An aspartate sat in the middle of this site, on a helix that carried an arginine one turn before it and a mostly hydrophobic stretch after it. The target was an AGE family epimerase/isomerase from Gluconobacter, possibly a single domain of it, and the binder was a nanobody, numbered here sequentially along its chain. All structures and binding effects were predicted by computation, and none was measured.

Target sequence: MEEADALITLGLERMIQSDTGLLLEKFDSRWEHVEPIGENRVEPGHLFEYSWLFSEYLRFNSGSQRHITIKQASDRLFDLGLAYGVSKGFVRDAIHDDGTQKENSILIWPQTKLCRVLLQR

Starting nanobody: EVQLQESGGGLVQAGGSLRLSCAASGSTISNFVLGWYRQAPGKQREVVAVILRDGGEFYVDSVKGRFTISRDNAKNTVYLQMNSLKPEDTAVYYCNVVSAGGGFYNEWGKGTLVTVSS

That aspartate was the target's D79. In the starting model, the nanobody's CDR2 formed salt bridges with it and with R76, while CDR3 covered the target's F78, L82, A83 and V86. Framework residues reached the target's Y84 and neighbouring loops. Each design was made from the best one so far, the parent, and compared with it.

The first replacement, A100->V in CDR3, was predicted to bind much worse. The alanine had rested against the target's F78 and L82, and with valine the model could not place the nanobody reliably. That spot may have had little room for a branched side chain.

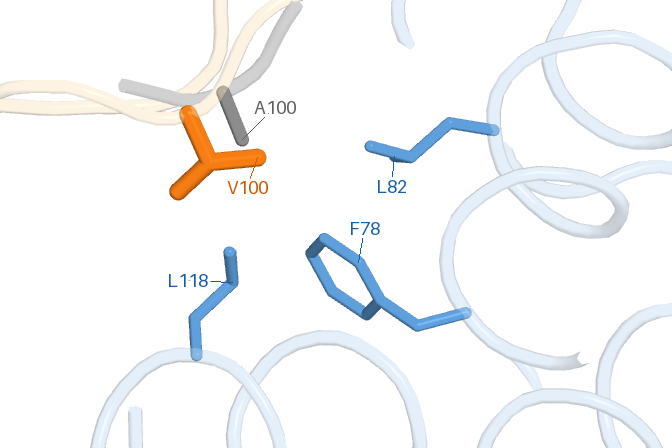
A100->V beside the target's F78, L82 and L118, with the old side chain gray, the new one orange and target residues blue. Each close-up shows one of several predicted models, with close polar atoms joined by dashes; the text counts only contacts that most of the models share.

With R53->Y, G56->W and F58->N in CDR2, predicted affinity was far lower, and no dependable pose emerged. The design gave up the arginine's salt bridge to the target's D79 and a ring lying on its T20, G21 and R76, while adding bulk beside R76. Any of these could have been responsible.

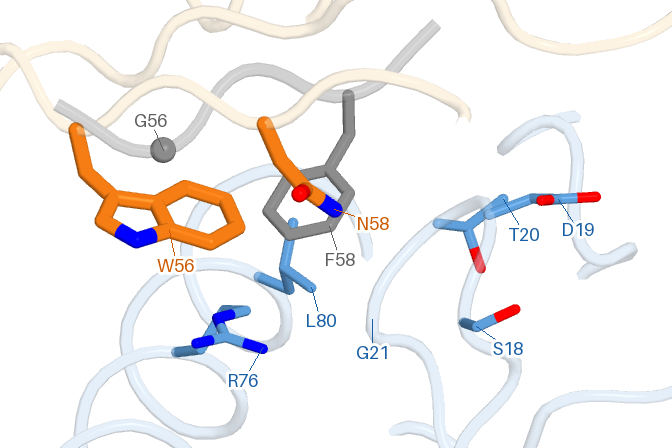
F58->N and G56->W near the target's T20, G21, R76 and L80.

F58->Y in CDR2 and S99->T in CDR3 made the modelled interaction stronger. The tyrosine stayed on the target's T20 and G21, reached L80 and hydrogen-bonded to R76, whereas residue 99 only grazed the target's L82 either way. The contacts pointed to the tyrosine, but the replacements were not separated, and both were carried forward.

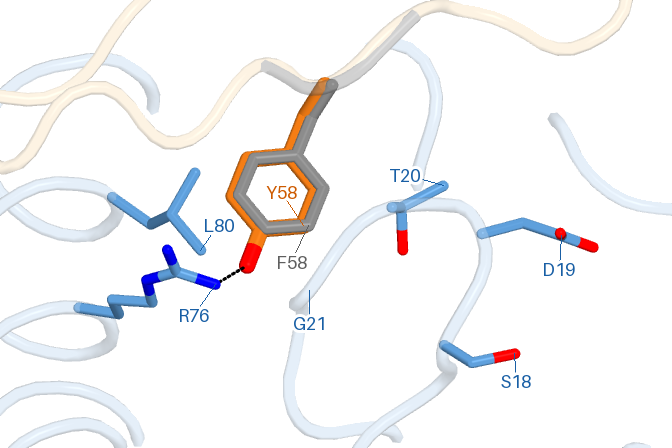
F58->Y among the target's T20, G21, R76 and L80.

N31->D in CDR1 was predicted to bind more tightly and was kept. Neither side chain made a lasting contact with the target, so the interface did not explain the gain.

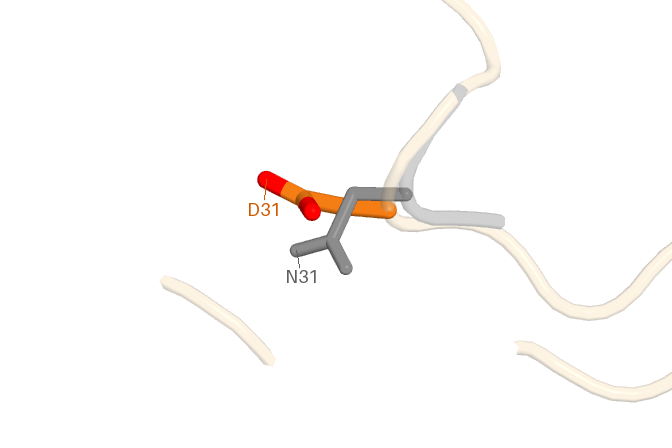
N31->D, with no target residue near enough to be drawn.

Pairing D54->N in CDR2 with F104->R in CDR3 was predicted to destabilize the complex severely, and the binding mode became uncertain. Asparagine lacked the charge that had paired with the target's R76, and arginine put a charge where a ring had covered the target's L82 and V86. Both were plausible costs.

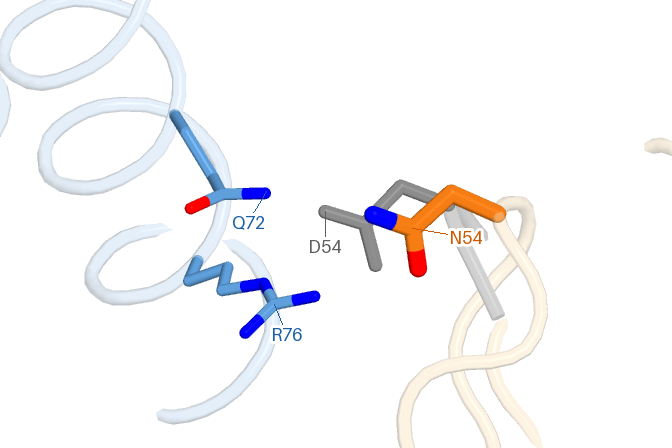
D54->N, overlaid on the parent's pose, with the target's Q72 and R76.

For V98->F in CDR3, the modelled interaction got much weaker. Valine had touched the target's L82, but the phenylalanine design had no trustworthy pose from which to read a cause. More hydrophobic surface was evidently not enough in this parent.

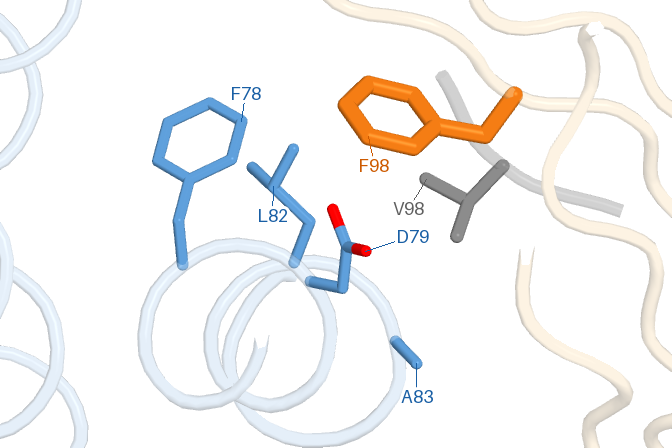
V98->F by the target's F78, D79, L82 and A83.

Predicted affinity was higher with G56->A in CDR2, which joined the parent. Glycine had hardly reached the target's R76, and alanine lay against it, although the nanobody's Y58 lost its hydrogen bond to that arginine. The methyl group may have filled a small gap or steadied the loop.

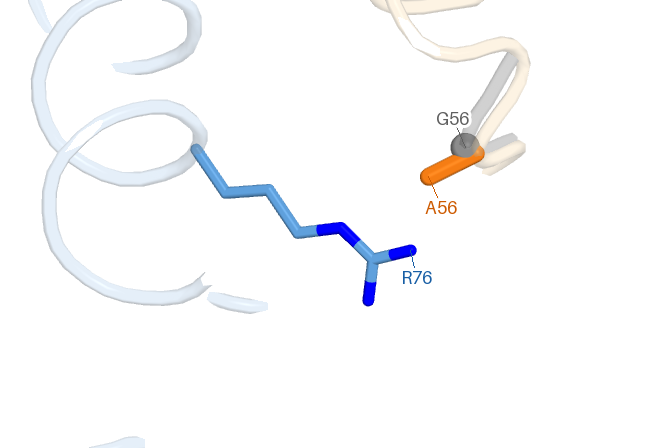
G56->A next to the target's R76.

The design combining Y58->F and V98->I was predicted to bind far more weakly. The ring kept the same target partners, and isoleucine added the target's A83 to L82, but the whole nanobody shifted. It gained contacts with the target's Q72 and F78, while its framework Q44 let go of the target's T100 and Q101, including a backbone hydrogen bond. The local gains apparently did not pay for the move.

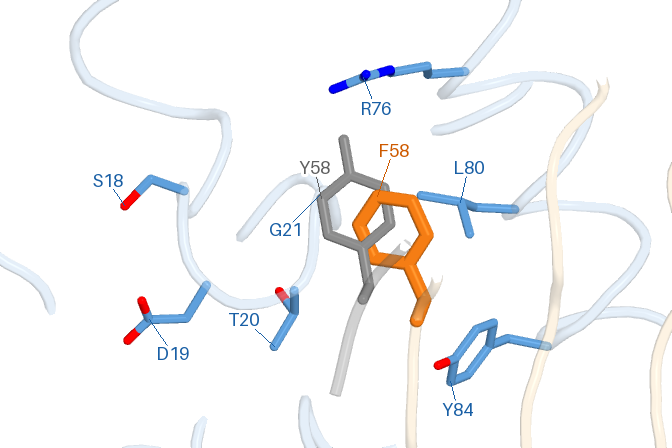
Y58->F with the target's T20, G21, R76, L80 and Y84.

L52->Y, D54->E and Y58->H, all in CDR2, lowered predicted affinity sharply and left the pose unresolved. The leucine had nestled among the target's R76, D79 and L80, where tyrosine may not have fitted. Glutamate kept the charge facing R76 but lengthened its reach, and histidine offered the target's T20 and G21 a smaller, more polar ring. No single culprit could be identified.

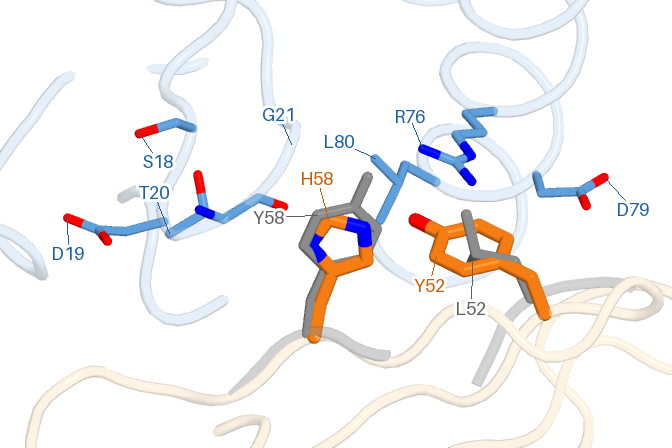
L52->Y and Y58->H, overlaid on the parent's pose, near the target's T20, G21, R76, D79 and L80.

F104->P left the modelled interaction essentially unchanged and was not adopted. In this parent the phenylalanine touched the target's L82, L114 and L118, and proline retained only L114. The ring's additional contacts therefore seemed dispensable here.

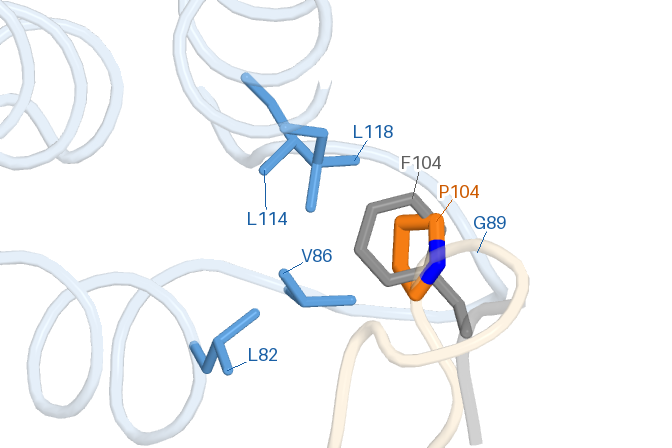
F104->P against the target's L82, V86, L114 and L118.

L34->G in CDR1, with V98->Y and A100->S in CDR3, was predicted to stabilize the complex, and all three were carried forward. Tyrosine covered the target's A83 as well as L82, serine kept F78 but released L82, and residue 34 stayed out of the interface. The nanobody's V50 and Y105 picked up the target's A83 and G89, respectively, while its A56 left R76 and its Y58 left L80. Since phenylalanine at 98 had fared badly, the hydroxyl or the accompanying smaller residue at 34 may have helped accommodate a ring, but nothing isolated either effect.

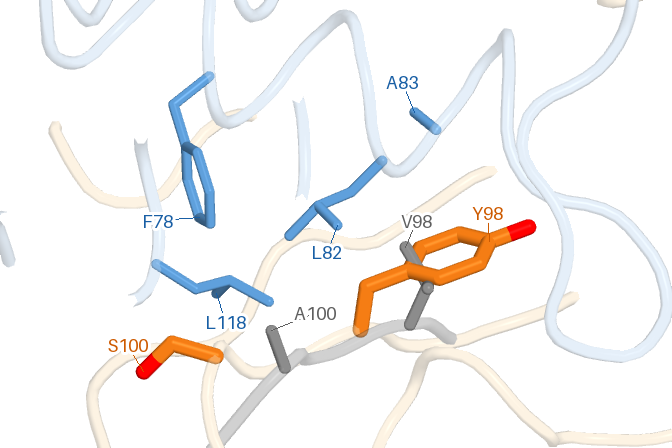
V98->Y and A100->S over the target's F78, L82, A83 and L118.

Y58->F on its own was predicted to bind about as well as the parent, which kept its tyrosine. Both rings lay on the target's T20 and G21, so the hydroxyl appeared to add little by now. This cast suspicion on V98->I in the earlier pairing, though the parent had since changed.

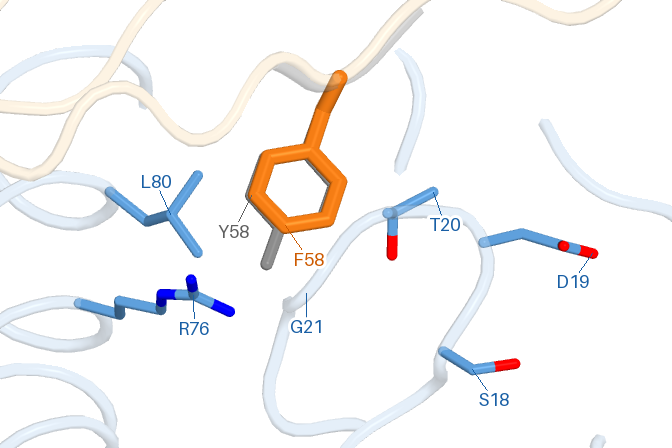
Y58->F beside the target's T20, G21, R76 and L80.

S100->I and Y105->F in CDR3 weakened the modelled interaction. Isoleucine touched the target's F78 as serine had, and phenylalanine added the target's L82 and V86 to G89. These contacts did not account for the loss, although a branched residue at 100 had also been unfavourable with valine.

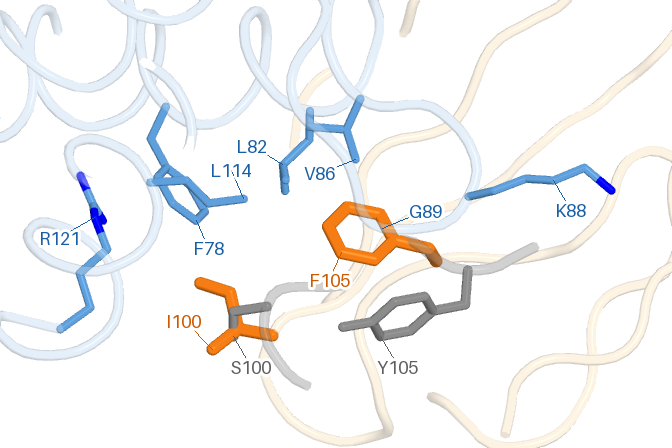
Y105->F and S100->I near the target's F78, L82, V86 and G89.

Predicted affinity fell steeply with D54->R, and the model no longer settled on a pose. The aspartate had leaned on the target's R76 and formed a salt bridge with it. Reversing the charge presumably turned attraction into repulsion.

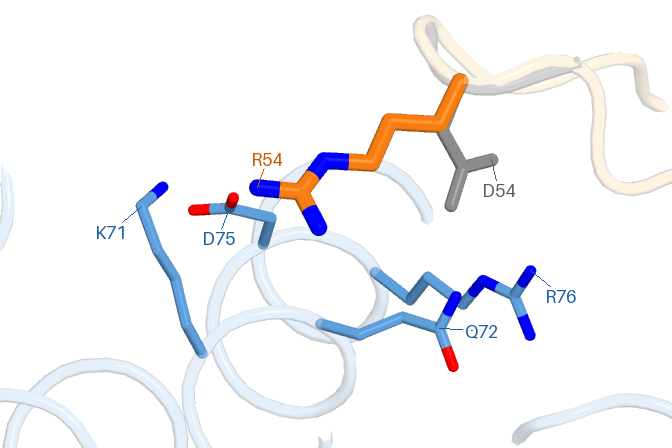
D54->R, overlaid on the parent's pose, with the target's K71, Q72, D75 and R76.

The design carrying R53->H, T99->I and S100->M was predicted to bind much worse. Histidine still hydrogen-bonded to the target's D79 and avoided the like charge of its R121, but the salt bridge was gone, as was the one between the nanobody's K64 and the target's D19. Residue 99 lost its marginal touch on the target's L82, while methionine reached both F78 and L82 and the nanobody's Y98 hydrogen-bonded to the L82 backbone. The lost charge pairs probably outweighed such gains, though the replacements were not tested separately.

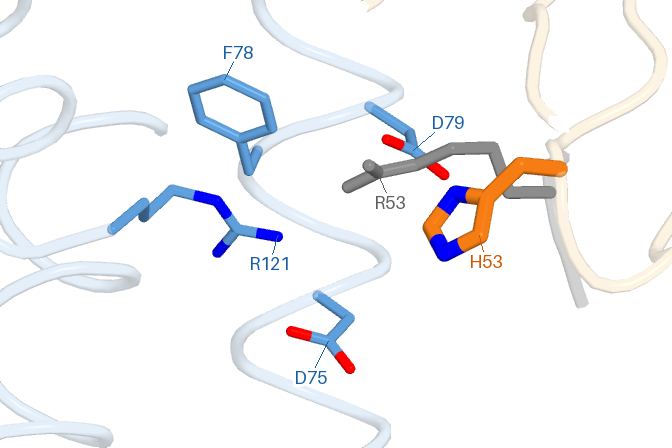
R53->H facing the target's D75, F78, D79 and R121.

Together, R53->W, Y58->L and F104->A were predicted to destabilize the complex greatly, with no credible pose remaining. They removed the charge paired with the target's D79, the ring on its T20 and G21, and the ring on its L82, V86 and L114. The earlier tolerance of proline at 104 made the CDR2 replacements the likelier causes, without proving it.

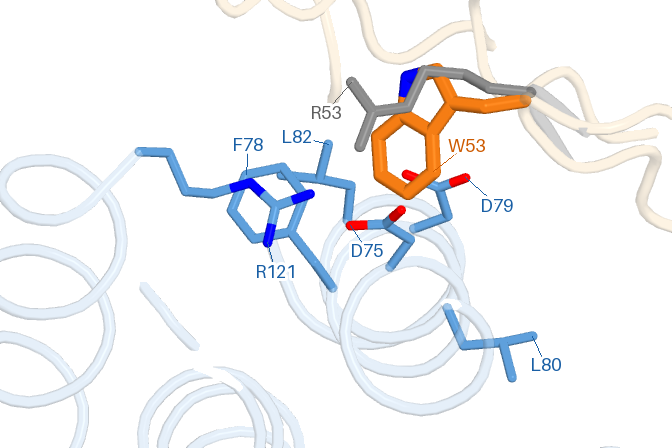
R53->W, overlaid on the parent's pose, near the target's D75, F78, D79 and R121.

The best design overall carried N31->D, L34->G, G56->A, F58->Y, V98->Y, S99->T and A100->S. It was predicted to bind far more tightly than the starting nanobody, with a confidently modelled interface.

Final nanobody: EVQLQESGGGLVQAGGSLRLSCAASGSTISDFVGGWYRQAPGKQREVVAVILRDGAEYYVDSVKGRFTISRDNAKNTVYLQMNSLKPEDTAVYYCNVYTSGGGFYNEWGKGTLVTVSS

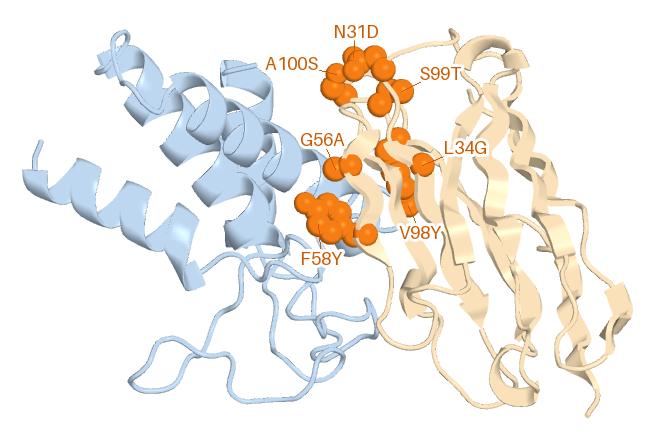
The final complex, with the target pale blue, the nanobody pale orange and side chains that differ from the start as orange spheres.

The predictions favoured a binder that met the target's helix with complementary charges: arginine at 53 for D79 and aspartate at 54 for R76, with leucine at 52 packed alongside. Every design that altered these binder residues had much lower predicted affinity, though only the charge reversal at 54 was tested alone. They also favoured alanine at 56 and phenylalanine or tyrosine at 58, over the target's T20 and G21. The best design retained its framework contacts, including Q44 with the target's Q101, V47 with its Y84 and D98, and K64 with its D19.

On the target's hydrophobic F78, L82 and A83, the models preferred a small residue at binder position 100 and tyrosine at 98, the latter seen only with G34 and S100 introduced beside it. Position 104 accepted phenylalanine or proline. What they argued against was a positive charge facing the target's R76, branched or bulky residues at binder position 100, and extra hydrophobic contact gained at the expense of salt bridges or framework contacts.